Tuning a minibinder against ComFB

The target is the competence protein ComFB from Geotoga petraea, or possibly one domain of it. Its binding site is mostly helical, with nonpolar side chains set among many acidic ones.

Target sequence: MLVNIMEKIVDEIYEDILETHEINFCDCPKCREDVKAIVLNEITPKYVSTDKGLAISKAEMMEVQLRIDILDKIVKAIIKVGKSL

Starting minibinder, 94 residues: SPKKRLLETLANQVAAQVRAEVEKQGKKHGLSKEDAQKIFNQLEAMILNFAERMYKEPDISPNMLIAAFKTLAKQIIMQVERVVIAWKADADAN

Predicted starting complex, target first:
Amino acid sequence: MLVNIMEKIVDEIYEDILETHEINFCDCPKCREDVKAIVLNEITPKYVSTDKGLAISKAEMMEVQLRIDILDKIVKAIIKVGKSL
Amino acid sequence: SPKKRLLETLANQVAAQVRAEVEKQGKKHGLSKEDAQKIFNQLEAMILNFAERMYKEPDISPNMLIAAFKTLAKQIIMQVERVVIAWKADADAN
Repeated sequence: MLVNIMEKIVDEIYEDILETHEINFCDCPKCREDVKAIVLNEITPKYVSTDKGLAISKAEMMEVQLRIDILDKIVKAIIKVGKSL
Repeated sequence: SPKKRLLETLANQVAAQVRAEVEKQGKKHGLSKEDAQKIFNQLEAMILNFAERMYKEPDISPNMLIAAFKTLAKQIIMQVERVVIAWKADADAN
């Protein structure tokens, strides 16, 4: 399920941010859910098939760009949720 | 500005780490130096674009900038071997 894939990537990058010392933001279950919802609502659904004949190097580079775009959205969502507290 | 200098420092640090990983993986997988440079150029453009986005964010703290760039480096580096392998495969197919 494509939604499951995007949720896993968002969760992974969010946890990477949490592992950094000296970050002051709310990471309670509600704030985490709010960040995730903001990010997932901003991501255009993407359908990926491993069987498609897309150029392999372009596909891998696109995944790098996707992960960076998700990181940008997570940072901005964390700030946005913090302001609404 | 202190924010601009911090962003330049963080972006340069990420770029240096990514360059080292691209070089390592390129040698491991038999990629030419020219192709390794092409990969790095594209990844560097992504790093610089991210830094520009962070510069434009008015409410981001220095600690969040540090965390964001540390995460950026991790996310790029974890994908470099796959990118190198794919690039080598596409180059060999031509």

The binder meets this site mainly through its second and third helices. Each step makes one or more mutations in the reference, meaning the best binder so far, and is judged against it. All structures and outcomes here are computed predictions, not experimental measurements.

Step 1. Problem: What does p.Thr71Val do in helix 3? Solution: It comes out ahead in the prediction and joins the reference. Valine keeps threonine's contacts with target Ile17 and Leu71 and also reaches Asp16. A methyl replaces the hydroxyl with little change in size, which probably suits those nonpolar neighbours, since their side chains cannot accept or donate hydrogen bonds.

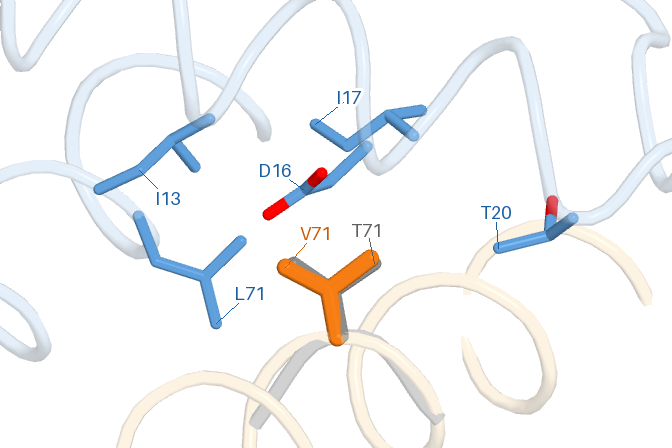
Mutation p.Thr71Val, with the old side chain gray, the new one orange, and target residues including Asp16, Ile17 and Leu71 blue. Only one of the repeated predictions is pictured each time, with dashes for its possible hydrogen bonds; the text follows the consensus of the predictions, so the two can differ.

Step 2. Problem: How does p.Ile60Val fare in the loop between helices 2 and 3? Solution: The prediction is level, so the reference stands. Both side chains rest against target Ile79, suggesting that isoleucine's extra carbon is dispensable.

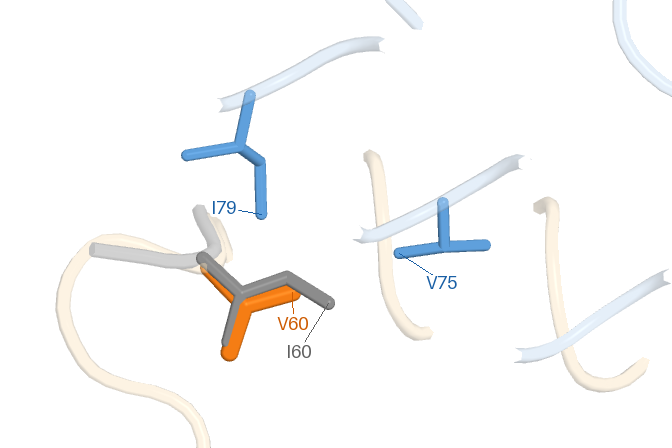
Mutation p.Ile60Val beside target Val75 and Ile79.

Step 3. Problem: What follows from p.Gln79Leu in helix 3? Solution: It ties with the reference and is set aside. Glutamine touches target Val64 and Arg67, whereas leucine touches Glu63 and Val64. The nonpolar replacement trades one neighbour for another without an evident gain.

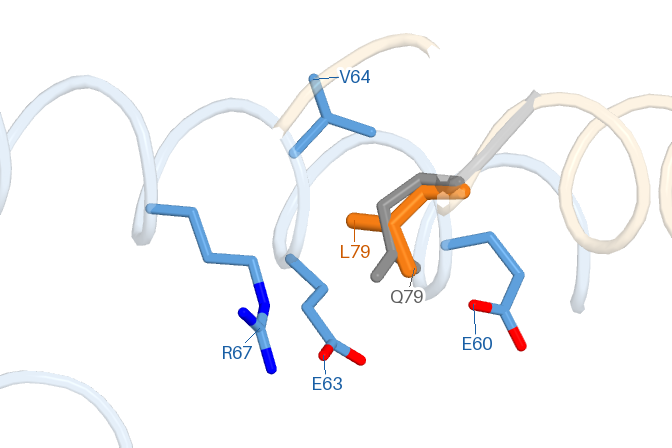
Mutation p.Gln79Leu near target Glu63, Val64 and Arg67.

Step 4. Problem: Does p.Asn63Ser, early in helix 3, change anything? Solution: The prediction hardly moves, and asparagine stays. Serine replaces glancing contacts with target Glu22 and Asn24 with a hydrogen bond to Asn24. Such a bond may earn little where water can offer the same.

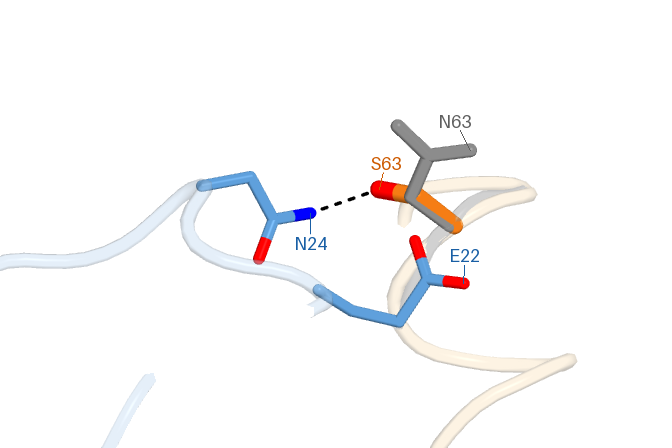
Mutation p.Asn63Ser with target Glu22 and Asn24.

Step 5. Problem: What happens when p.Asn63Phe and p.Ala86Tyr place aromatic rings toward opposite ends of helix 3? Solution: The pair comes out ahead in the prediction, and both enter the reference. Binder Phe63 settles against target Asn24, which asparagine only grazed. Binder Tyr86 keeps alanine's contact with target Glu60 but loses Ile56 and Ser57, and binder Asp90 loses its hydrogen bonds to their backbone. Broad ring surfaces may compensate, although this step cannot divide the credit.

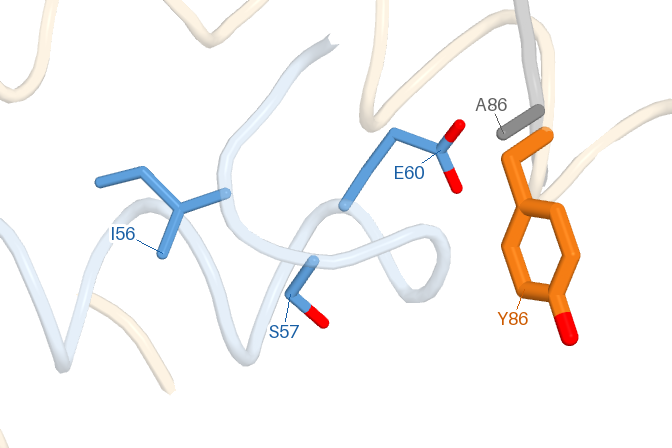
Mutation p.Ala86Tyr near target Ile56, Ser57 and Glu60.

Step 6. Problem: How does helix 3 respond to p.Ile76Thr? Solution: The result is a draw, leaving the reference unchanged. Isoleucine lies against target Ile68, while the smaller threonine only brushes Ile68 and Val64. Binder Leu43 gains contact with target Val64, perhaps offsetting the loss.

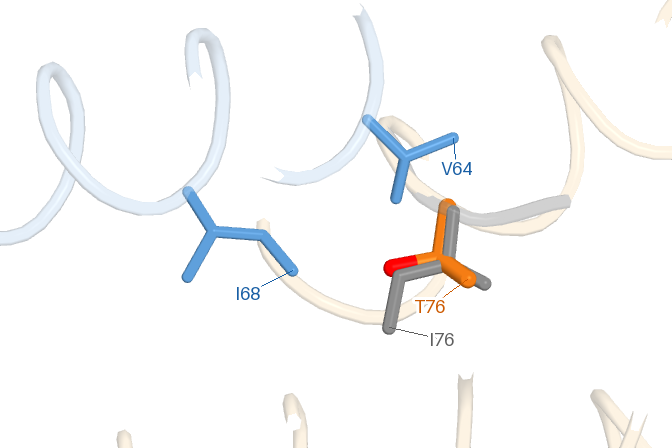
Mutation p.Ile76Thr facing target Val64 and Ile68.

Step 7. Problem: What does reversing a charge with p.Arg53Glu do in helix 2? Solution: It finishes level and is not kept. Arginine's salt bridges to target Asp69 and Asp72 disappear. Glutamate sits near the like-charged Asp72 but pairs with target Lys76, so the mixed charges of this patch may accommodate either sign.

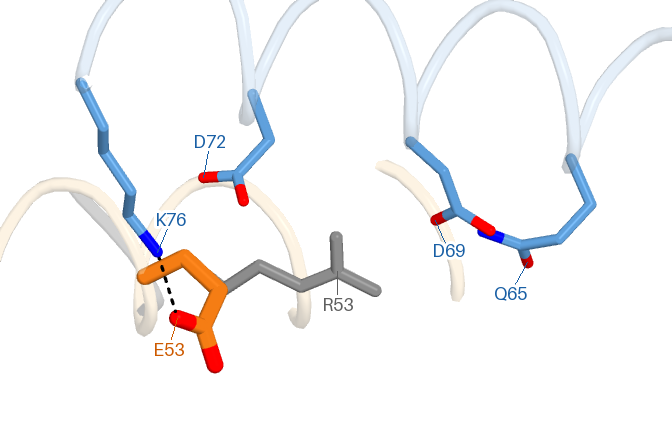
Mutation p.Arg53Glu among target Asp69, Asp72 and Lys76.

Step 8. Problem: Where do p.Gln75His and p.Gln79His, both in helix 3, leave the design? Solution: It is neither ahead nor behind, so both glutamines remain. Binder His75 preserves the hydrogen bonds to target Asp16 and Arg67 and adds contact with Glu12. Binder His79 still meets target Glu63, Val64 and Arg67. Histidine seems to do much the same job as glutamine.

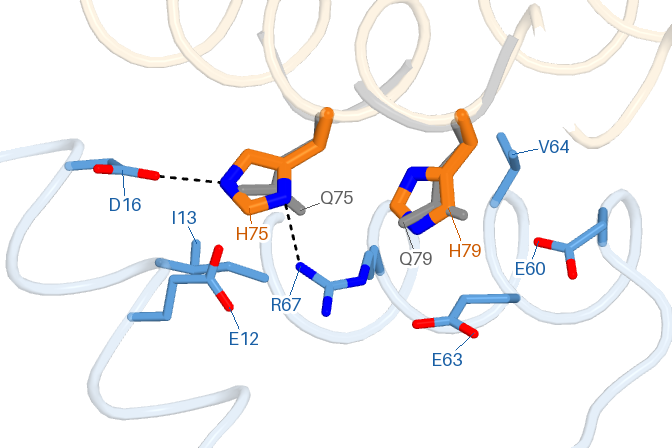
Mutations p.Gln75His and p.Gln79His with target Glu12, Asp16, Glu63, Val64 and Arg67.

Step 9. Problem: What is the effect of p.Ile66Met in helix 3? Solution: No real difference is predicted, and the reference holds. Contact with target Glu22 fades at this position and vanishes at binder Ala67, suggesting that little depends on it.

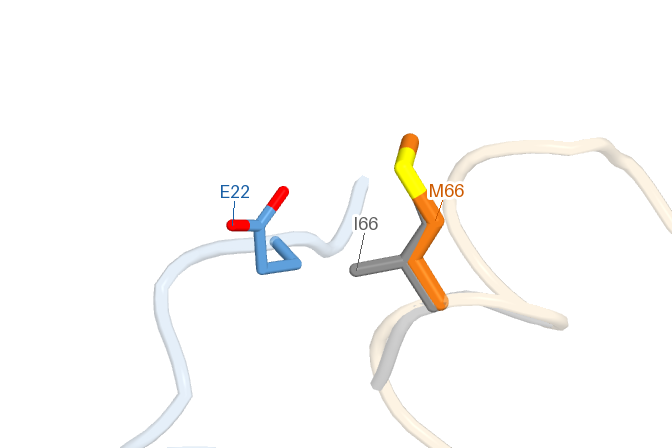
Mutation p.Ile66Met beside target Glu22.

Step 10. Problem: How does p.Met46Val play out in helix 2? Solution: It matches the reference without replacing it. Methionine spans target Met61, Val64, Gln65 and Ile68, whereas valine reaches only Ile68. Binder Leu43 and Met54 pick up target Val64 and Val75 respectively, which may cushion the change.

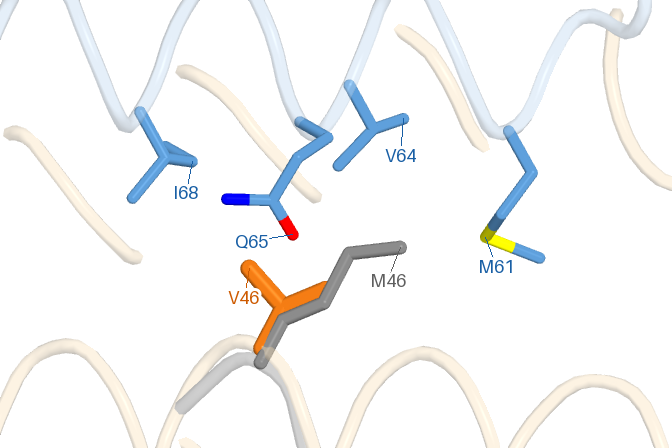
Mutation p.Met46Val facing target Met61, Val64, Gln65 and Ile68.

Step 11. Problem: What comes of combining p.Glu57Asp in the loop with p.Val83Ile in helix 3? Solution: The prediction stays even, and neither is adopted. The shorter acid shifts from target Ile79 to Lys76, while isoleucine meets target Glu60 and Met61 just as valine does. Both mutations conserve the original chemistry.

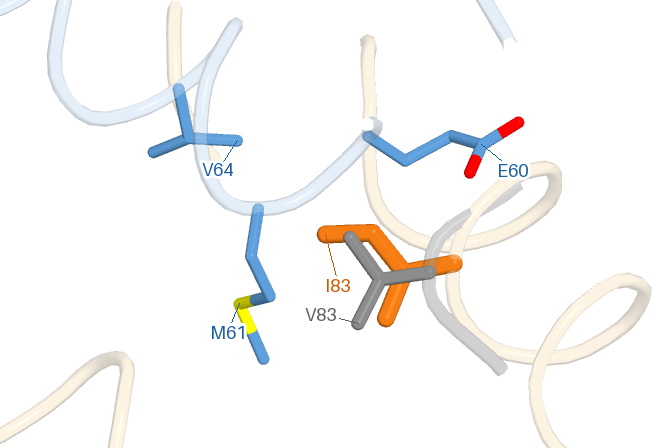
Mutation p.Val83Ile near target Glu60, Met61 and Val64.

Step 12. Problem: What happens when p.Leu72Ala shortens a side chain in helix 3? Solution: The designs tie, and leucine stays. Close contact with target Ile68 and Leu71 becomes marginal. Binder Leu43 and Ile76 gain target Val64, but the contacts do not clearly explain why so large a trim is tolerated.

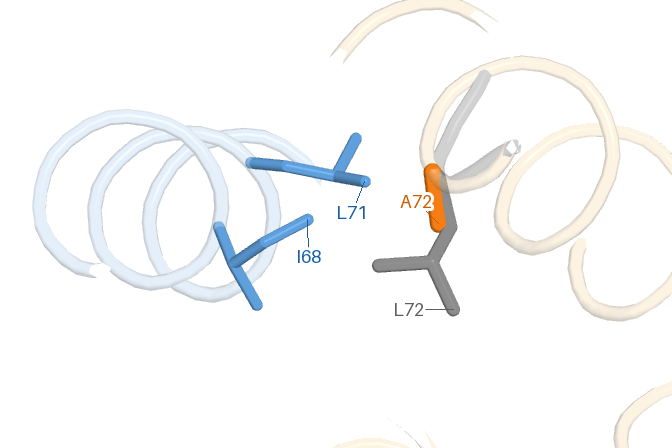
Mutation p.Leu72Ala opposite target Ile68 and Leu71.

Step 13. Problem: How do p.Ile60Val in the loop and p.Tyr86Ala in helix 3 fare together? Solution: They come out far behind in the prediction and are dropped. Valine still touches target Ile79, but alanine scarcely reaches target Glu60, where tyrosine rested. Because p.Ile60Val alone was neutral on an earlier reference, losing the ring is the likelier cause.

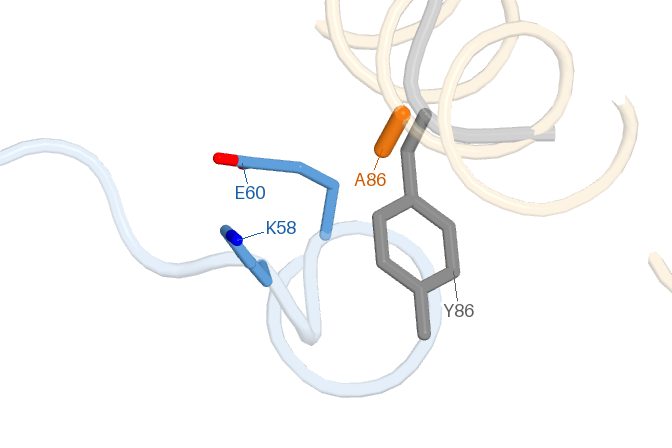
Mutation p.Tyr86Ala with target Lys58 and Glu60.

Step 14. Problem: What do p.Glu57Phe in the loop and p.Lys74Thr in helix 3 do? Solution: Together they leave the prediction level and the reference intact. Phenylalanine keeps target Ile79 and adds Lys76, while threonine gives up lysine's salt bridge to target Asp16. The effects could cancel, or both could be small.

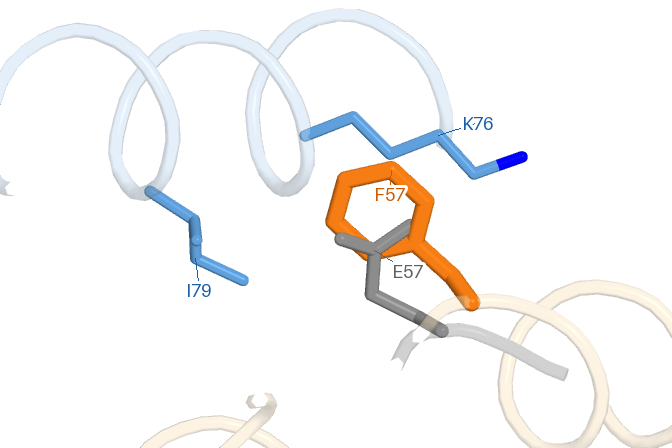
Mutation p.Glu57Phe beside target Lys76 and Ile79.

Step 15. Problem: Does p.Val71Ala in helix 3 shift the balance? Solution: It comes out even, so valine remains. Alanine still contacts target Asp16, Ile17 and Leu71. Read alongside step 1, this suggests that being nonpolar matters more here than valine's particular size.

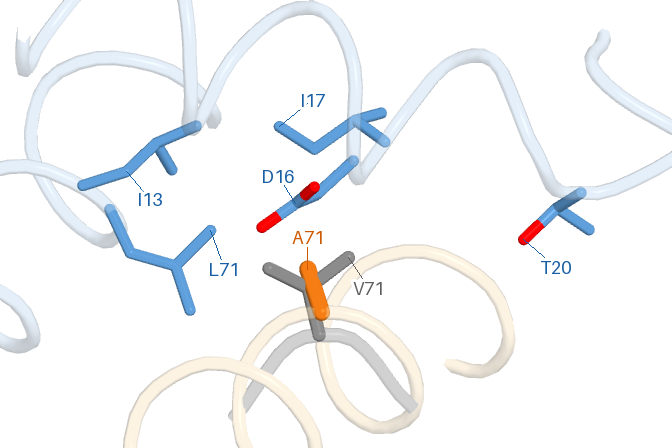
Mutation p.Val71Ala among target Asp16, Ile17 and Leu71.

Step 16. Problem: What does p.Lys74Ala do by itself in helix 3? Solution: The prediction is essentially unchanged, and lysine is retained. Alanine loses the salt bridge to target Asp16 and finds no lasting partner. That bridge apparently adds little, perhaps because pairing charges means giving up favorable interactions with water.

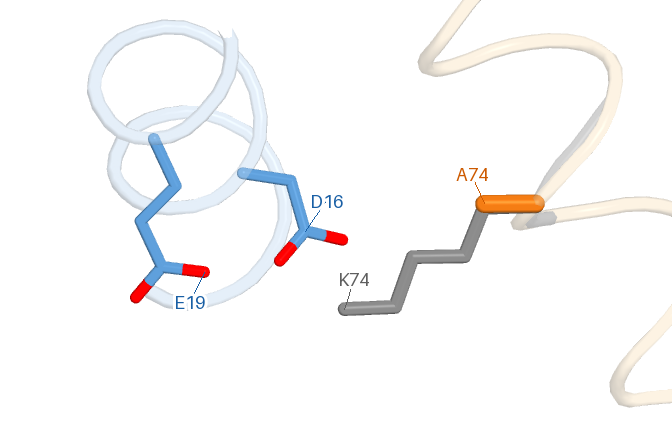
Mutation p.Lys74Ala near target Asp16 and Glu19.

Step 17. Problem: How does helix 3 take p.Ile76Trp with p.Met78His? Solution: This pair falls behind in the prediction and is discarded. Tryptophan keeps target Ile68 and adds Val64, while histidine loses methionine's faint contacts with target Glu12 and Arg67. Meanwhile, binder Met46 loses target Val64 and Ile68, and binder Leu72 loses target Leu71. The bulky ring may displace its neighbours, but neither mutation is tested alone.

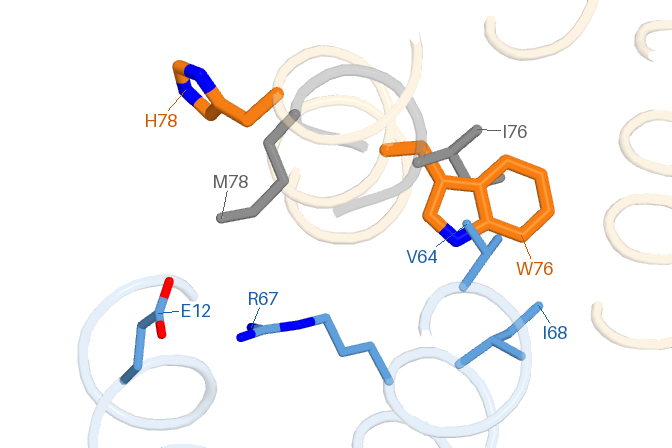
Mutations p.Ile76Trp and p.Met78His with target Glu12, Val64, Arg67 and Ile68.

Step 18. Problem: What results from the adjacent helix 3 mutations p.Ile66Tyr and p.Ala67Ser? Solution: They draw level with the reference, which stands. Tyrosine only skims target Glu22, where isoleucine sat closely. Serine hydrogen-bonds to target Thr20 and the Glu22 backbone, both residues that alanine already touched. As in step 4, added hydrogen bonding brings no predicted advantage.

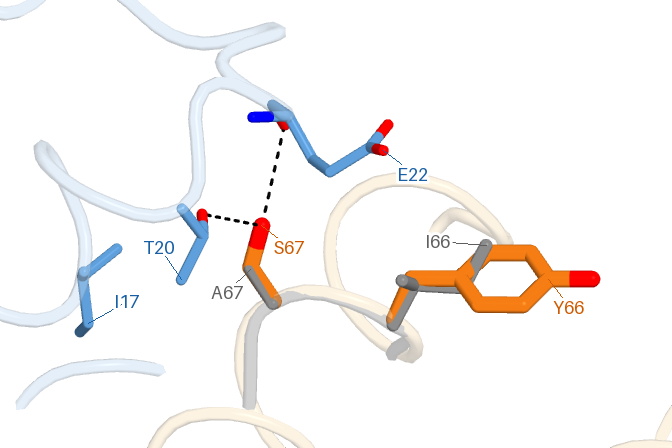
Mutations p.Ile66Tyr and p.Ala67Ser near target Ile17, Thr20 and Glu22.

Step 19. Problem: Where does pairing p.Phe63Ser with p.Val83Ile in helix 3 lead? Solution: The prediction puts it behind, and neither is kept. Serine exchanges the ring's contact with target Asn24 for contact with Ile23 and a hydrogen bond to the Glu22 backbone. Isoleucine retains target Glu60 and Met61 and was tolerated in step 11, so suspicion falls on losing phenylalanine, though that change is not isolated.

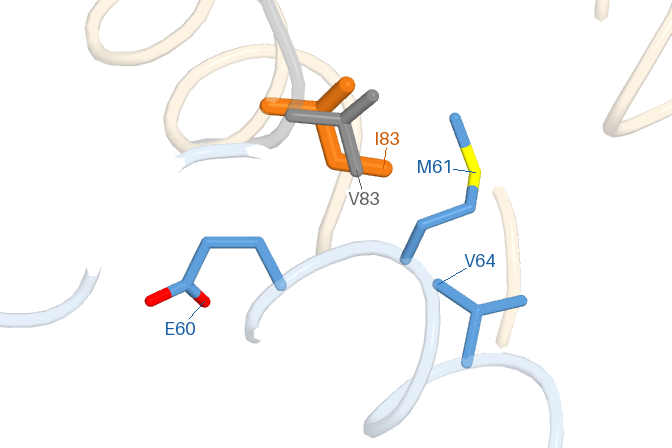
Mutation p.Val83Ile beside target Glu60, Met61 and Val64.

The best design is the reference from step 5, carrying p.Thr71Val, p.Asn63Phe and p.Ala86Tyr. It comes out far ahead of the starting binder in the prediction, with a confidently modelled interface.

Final sequence: SPKKRLLETLANQVAAQVRAEVEKQGKKHGLSKEDAQKIFNQLEAMILNFAERMYKEPDISPFMLIAAFKVLAKQIIMQVERVVIYWKADADAN

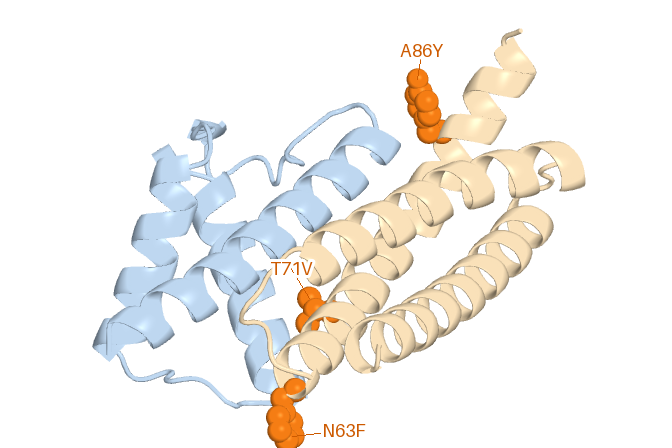
The final complex, with the target pale blue, the binder pale orange, and side chains that differ from the start as orange spheres.

For this target, the predictions favor a small nonpolar side chain at binder position 71, facing target Ile17 and Leu71. They also favor having both binder Phe63 and Tyr86, whose rings lie against target Asn24 and Glu60, although the evidence for each comes from paired mutations.

Much of the remaining modelled interface is nonpolar, with binder Met46, Phe50, Leu72 and Ile76 surrounding target Ile68, and binder Met64 meeting target Phe25, Val75 and Ile78. Binder positions 46, 72 and 76 each tolerate a smaller residue, while 50 and 64 are untested. At binder position 75, glutamine or histidine can supply the hydrogen bonds to target Asp16 and Arg67.

The salt bridges of binder Arg53 and Lys74 appear negotiable, and extra hydrogen bonds around target Thr20 to Asn24 bring no computed gain. The predictions argue against threonine at binder position 71, against combinations that strip the ring from 63 or 86, and against tryptophan at 76 together with histidine at 78.